Side-chain replacements in an antibody Fv against a LuxR-related regulator

The binder covers a surface of two helices and their adjoining loops on a LuxR C-terminal-related transcriptional regulator from Actinomycetota. One helix presents arginines and a tyrosine, and the other a cluster of glutamates. All structures and outcomes here are computed, not measured, so every statement about binding is a prediction.

Target sequence: MPEPLLEPLSESETRLLRYLPTNLSVPEIAEELYVAASTAKTHVKHIYGKLGVHSRAEAVERARALGLLAPSSLERR

Starting Fv: VH: EVQLVESGGGLVQPGGSLRLSCAASGFTYSFLSMHWVRQAPGKGLEWVASIRMIDGITYYADSVKGRFTISADTSKNTAYLQMNSLRAEDTAVYYCARTDYYEYTGRLRYYWGQGTLVTVSS VL: DIQMTQSPSSLSASVGDRVTITCRASQSIDNSLAWYQQKPGKAPKLLIYSASNLQSGVPSRFSGSRSGTDFTLTISSLQPEDFATYYCQQRYKPPATFGQGTKVEIK

Predicted starting complex, target first:
Amino acid sequence: MPEPLLEPLSESETRLLRYLPTNLSVPEIAEELYVAASTAKTHVKHIYGKLGVHSRAEAVERARALGLLAPSSLERR
Amino acid sequence: EVQLVESGGGLVQPGGSLRLSCAASGFTYSFLSMHWVRQAPGKGLEWVASIRMIDGITYYADSVKGRFTISADTSKNTAYLQMNSLRAEDTAVYYCARTDYYEYTGRLRYYWGQGTLVTVSS
Amino acid sequence: DIQMTQSPSSLSASVGDRVTITCRASQSIDNSLAWYQQKPGKAPKLLIYSASNLQSGVPSRFSGSRSGTDFTLTISSLQPEDFATYYCQQRYKPPATFGQGTKVEIK
């Protein structure tokens, strides 16, 4: 049973998290979300902090373990 | 192969309605945004609408707000543009476009369909 | 709304010339600018994304650059197949506006 985060992801962070399993760069994710690249980078930093991880691969793995990401089949075809 | 195929264009009277479809196939990611861009005869490109497939958020140009509705069926990898209360100035070739990413050469970052013509005339 | 002011509206040049087209955004758009080429009767074709990234399959004579809110498309040595209309588009926020286009004619 996954444990809840001490500090939950914001709506913006949750939205961005759904792109992290892809091959899109953070600036490319920013363009998809219509946010500044600096804002996207800040969201990534906060996601890593809240998940307790230090890399994008770790963030994806941790988020899946916590049930925060949709099944991987929705992210690739 | 990666494709965007528009359909549904045609001749319609002012005040009429038309529904465009954009079927996507072969894309790496099925949830990246889809867009409609139009070009009136002899004129430049005008962005019309976008849908962010991952969460369904939609955006519209002021010239079409309240008259056009963009939607998507993610299971069919297809976007739609419902055009109501059509006006002569809506006459244009309508293109759909979509972002993709691919690690290997030979893939485009943005793909465009070939367009479908909408003519609004009495 | 973000205005994209593209210049010139048209130009004539000879094969081998260096051609420069500019777009100015009315506010900061980061690097979220694309350049497209469009030939008569055809869909637009992406040349440059994110201000300076050359799209795969586009000849290296095309390049993009940014200085603040001013963006430049350069064709280092114009070829006969480069006769077309060029558009910039900001992709920073909706409405994702285009410049009015630049028609490049070969002398």

Binder residues are marked HC (heavy chain) or LC (light chain) and numbered sequentially along each chain. Unmarked residues belong to the target. The starting Fv is the current lead until a design improves on it, and only improvements are carried forward.

The first design changes LC Y to R at position 92. Once this replacement is introduced, the Fv is predicted to become a weaker binder. The tyrosine in CDR-L3 rests against A36, whereas the variant cannot be placed reliably. A flexible, charged arginine is probably a poor partner for alanine's methyl group.

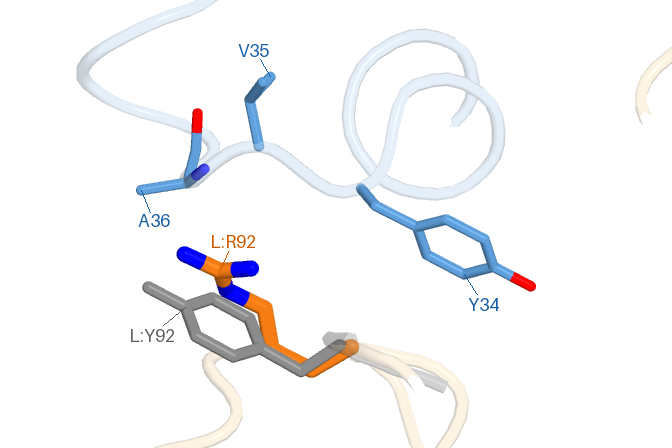
LC Y to R at position 92 near Y34, V35 and A36, with the old side chain gray, the new one orange and target residues blue. Only one of the repeated predictions is pictured each time, with dashes for its possible hydrogen bonds; the text goes by what most predictions agree on, which may be fewer bonds.

Carrying HC F to Y at position 31, the binder is expected to attach with about equal firmness. The CDR-H1 phenylalanine lies against Y19 and T22, while the tyrosine only grazes L74, and HC I54 stops leaning on R18. These losses do not explain the similar outcome. The current lead stays.

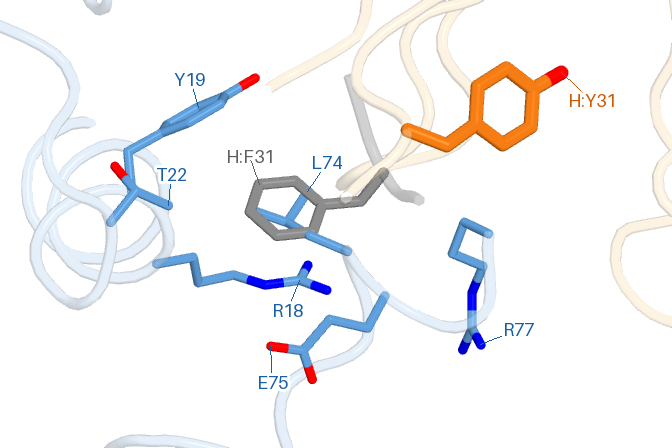
HC F to Y at position 31, shown with R18, Y19, T22 and L74.

The next design pairs HC Y to G at position 29 with HC R to E at position 109. Together they are expected to lower affinity sharply. HC Y29 covers T22 and L24 and hydrogen-bonds to N23, which glycine has no side chain to reproduce. HC R109, in CDR-H3, has no lasting contact. The variant's placement is uncertain, and either replacement could be responsible.

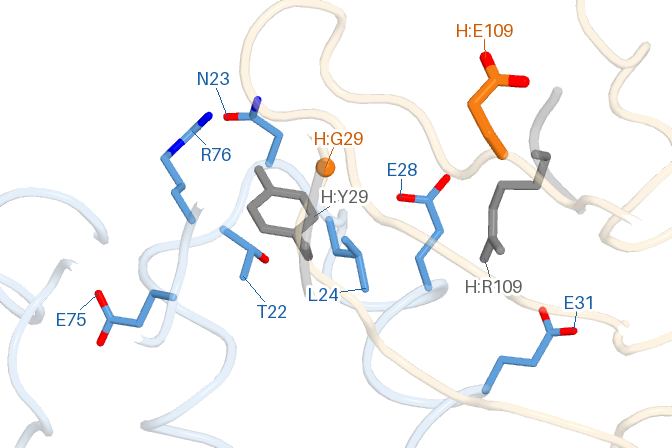
HC Y to G at position 29 and HC R to E at position 109, overlaid on the lead's pose near T22, N23, L24, E28 and E31.

Introducing HC S to K at position 30 is predicted to lower binding greatly. The serine just brushes R77, and the lysine variant finds no dependable position. Placing a positive charge near that arginine may cause repulsion.

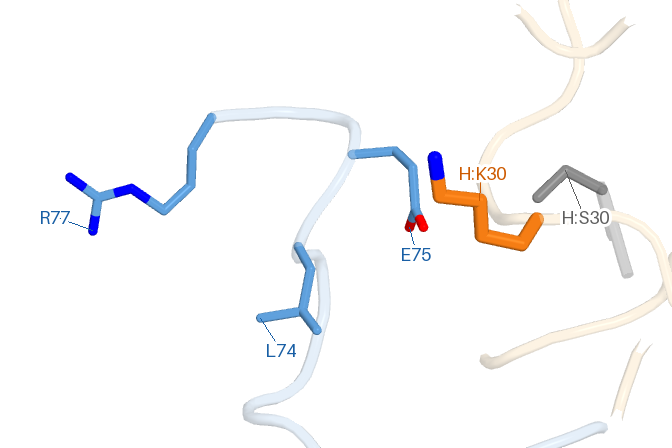
HC S to K at position 30, shown with L74, E75 and R77.

Once HC I to R at position 54 and HC Y to R at position 59 are introduced, the modelled Fv becomes a much weaker binder. In CDR-H2, HC I54 nestles against R18 and Y19, with a hydrogen bond from its backbone to R18, while HC Y59 meets Y34. No reliable complex emerges. The pair plausibly sacrifices nonpolar contact while adding positive charge near the basic helix.

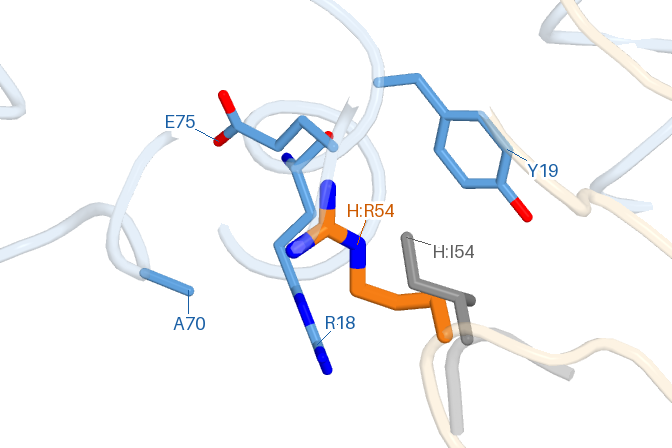
HC I to R at position 54, overlaid on the lead's pose beside R18 and Y19.

Carrying HC S to F at position 33 and LC R to K at position 91, the binder is predicted to attach far less firmly. HC S33 hydrogen-bonds to E32 through both backbone and side chain, and LC R91 forms a salt bridge with E31. The variant's arrangement is unresolved. Lysine keeps the charge, so the bulky, nonpolar phenylalanine is the likelier cause, though it is not isolated here.

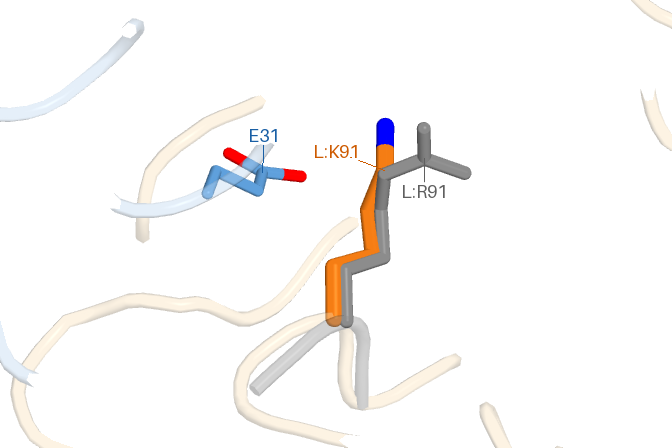
LC R to K at position 91, overlaid on the lead's pose beside E31.

Replacing HC I with P at position 54 is expected to lower affinity severely. The isoleucine's contacts with R18 and Y19 give way to an uncertain placement. Proline restricts the backbone and may distort the turn that hydrogen-bonds to R18.

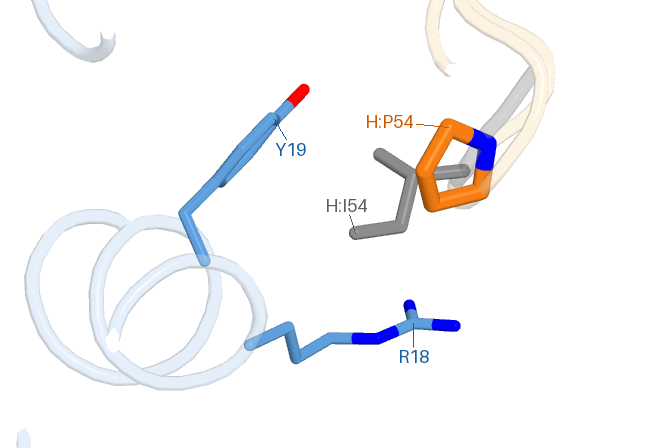
HC I to P at position 54, overlaid on the lead's pose beside R18 and Y19.

Introducing HC S to F at position 30 with HC Y to N at position 59 is predicted to lower binding. A large ring replaces the serine near R77, and a small amide replaces the ring against Y34. Crowding at one site or lost contact at the other could contribute, but the model is too uncertain to say.

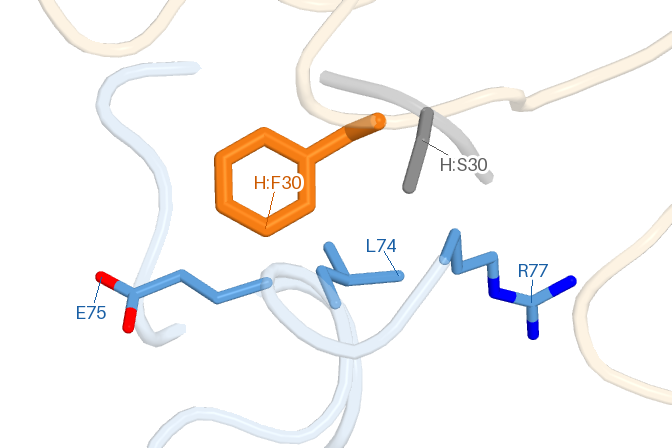
HC S to F at position 30, shown with L74, E75 and R77.

With HC R to L at position 109 and LC Y to M at position 92, the Fv becomes a far weaker binder in the prediction. It has no well-defined placement. Methionine is nonpolar but lacks the flat face that tyrosine offers A36, and leucine removes a positive charge from CDR-H3. Their effects cannot be separated.

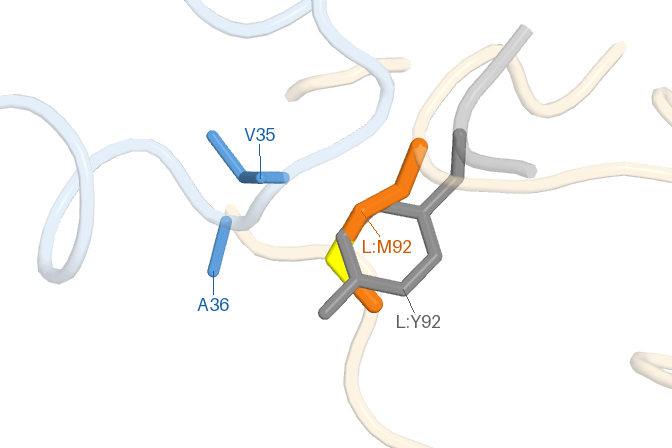
LC Y to M at position 92, shown with V35 and A36.

Carrying HC Y to G at position 29 and HC I to V at position 54, the binder is expected to attach less firmly. Valine preserves the contacts with R18 and Y19, including the backbone hydrogen bond. Glycine keeps none of the tyrosine's hold on T22, N23 and L24, which suggests that the cost lies mainly at HC position 29.

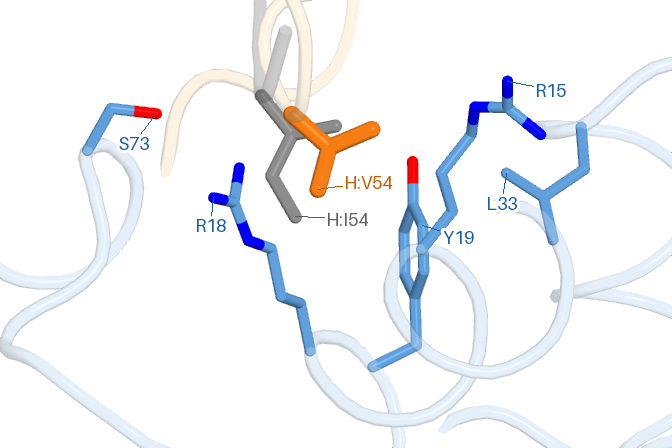
HC I to V at position 54, shown with R15, R18, Y19 and L33.

HC F to G at position 31, together with HC Y to F at position 101, is expected to lower affinity. Glycine removes the ring against Y19 and T22, while phenylalanine keeps the CDR-H3 ring that meets N23 but drops its hydroxyl. The first change is chemically larger, although the unreliable model cannot assign the loss.

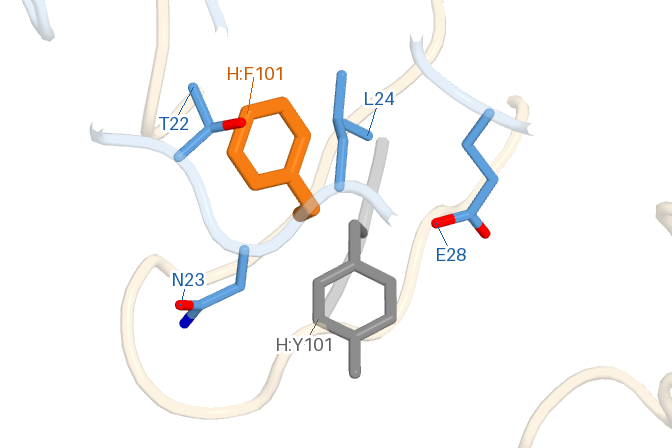
HC Y to F at position 101, shown with T22, N23, L24 and E28.

Introducing HC R to D at position 109 is predicted to lower binding steeply. The arginine has no persistent partner, yet the aspartate variant cannot be positioned with confidence. E28 and E31 lie nearby, so positive charge may help at a distance. That would also fit the designs with glutamate and leucine here.

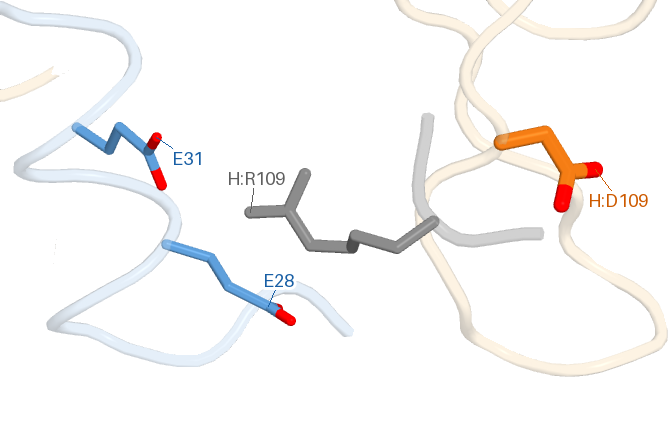
HC R to D at position 109, shown with E28 and E31.

Once HC S to I at position 30 is introduced, the Fv is predicted to become a tighter binder. Where serine only skims R77, isoleucine settles against L74, which HC I54 now reaches too. This hydrophobic contact seems to outweigh the loss of a hydrogen bond between HC Y110 and E31. A compact, branched side chain may fit better here than lysine or phenylalanine. This design becomes the current lead.

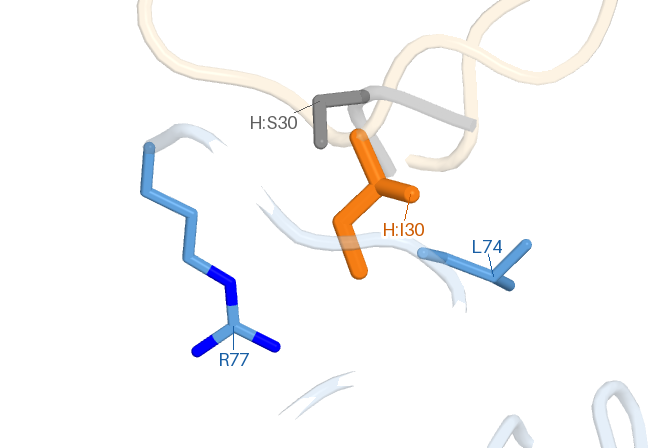
HC S to I at position 30, shown with L74 and R77.

Carrying HC I to S at position 30 and LC K to R at position 93, the binder is expected to attach much less firmly than the current lead. The reversal removes the isoleucine against L74, and LC K93 has only glancing contact with Y34. The variant lacks a credible placement, although the starting Fv has one with the same serine, so the arginine may add to the loss.

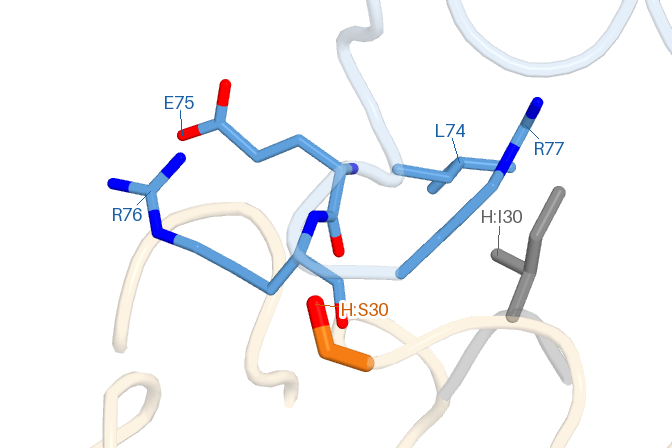
HC I to S at position 30, overlaid on the lead's pose near L74, E75, R76 and R77.

HC S to N at position 33, combined with LC R to K at position 91, is expected to raise affinity. The serine hydrogen-bonds to E32. Asparagine lies against E32, bonds to its backbone and makes a further bond from its own backbone, while lysine retains the salt bridge with E31. The Fv shifts, restoring the contacts of HC Y29 with T22 and N23. HC I30 and HC I54 leave L74, and HC R52 loses a hydrogen bond to the E32 backbone. Neither replacement can be credited alone, and both enter the current lead.

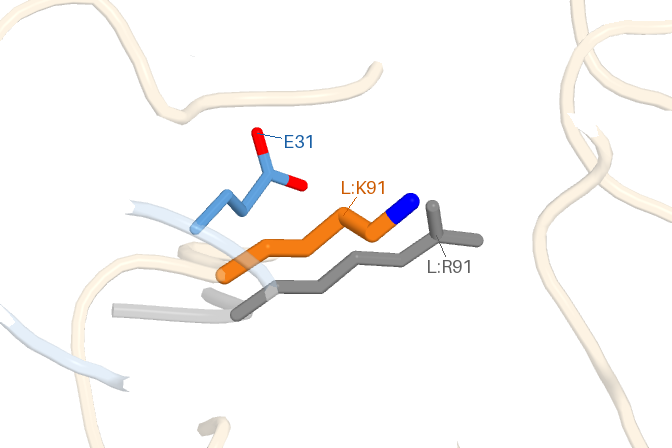
LC R to K at position 91, shown with E31.

Introducing HC I to R at position 54 with LC Y to S at position 92 is predicted to lower binding greatly. The isoleucine now lies against R15, R18 and Y19, where another arginine would plausibly be repelled. Serine removes the ring against A36. The variant's placement is unsettled, and both changes may contribute.

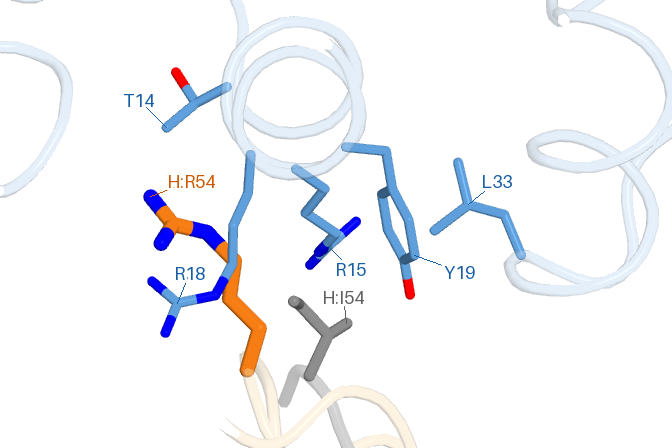
HC I to R at position 54, shown with R15, R18, Y19 and L33.

The best design overall carries HC I30, HC N33 and LC K91. It is predicted to bind far better than the starting Fv, with moderate confidence in the modelled interface.

Final Fv: VH: EVQLVESGGGLVQPGGSLRLSCAASGFTYIFLNMHWVRQAPGKGLEWVASIRMIDGITYYADSVKGRFTISADTSKNTAYLQMNSLRAEDTAVYYCARTDYYEYTGRLRYYWGQGTLVTVSS VL: DIQMTQSPSSLSASVGDRVTITCRASQSIDNSLAWYQQKPGKAPKLLIYSASNLQSGVPSRFSGSRSGTDFTLTISSLQPEDFATYYCQQKYKPPATFGQGTKVEIK

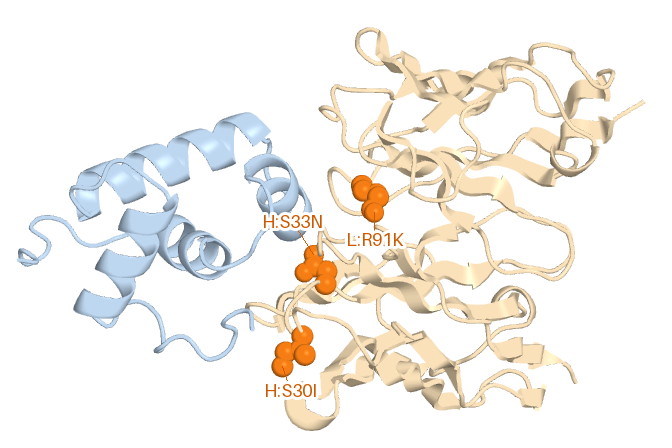
The final complex, with the target pale blue, the binder pale orange and side chains that differ from the start as orange spheres.

The predictions favor a binder that complements both helices. On the acidic side, they favor positive residues at HC 109 and LC 91, which form salt bridges with E28 and E31 in the final model. E32 suits a small hydrogen-bonding residue at HC 33 and also bonds to HC Y101. On the basic side, they favor a branched nonpolar residue at HC 54 against R18 and Y19, with HC D55 pairing with R15.

Aromatic rings carry much of the remaining interface: HC Y29 on the loop from T22 to L24, HC F31 on Y19 and T22, HC Y59 on Y34 and LC Y92 on A36. Isoleucine is favored at HC 30, although its contact with L74 does not survive the shift.

The clearest choices to avoid are lysine at HC 30, proline at HC 54, aspartate at HC 109 and arginine at LC 92. Paired replacements argue, less directly, against arginine at HC 54, a bulky ring at HC 33 and removing the aromatic side chains.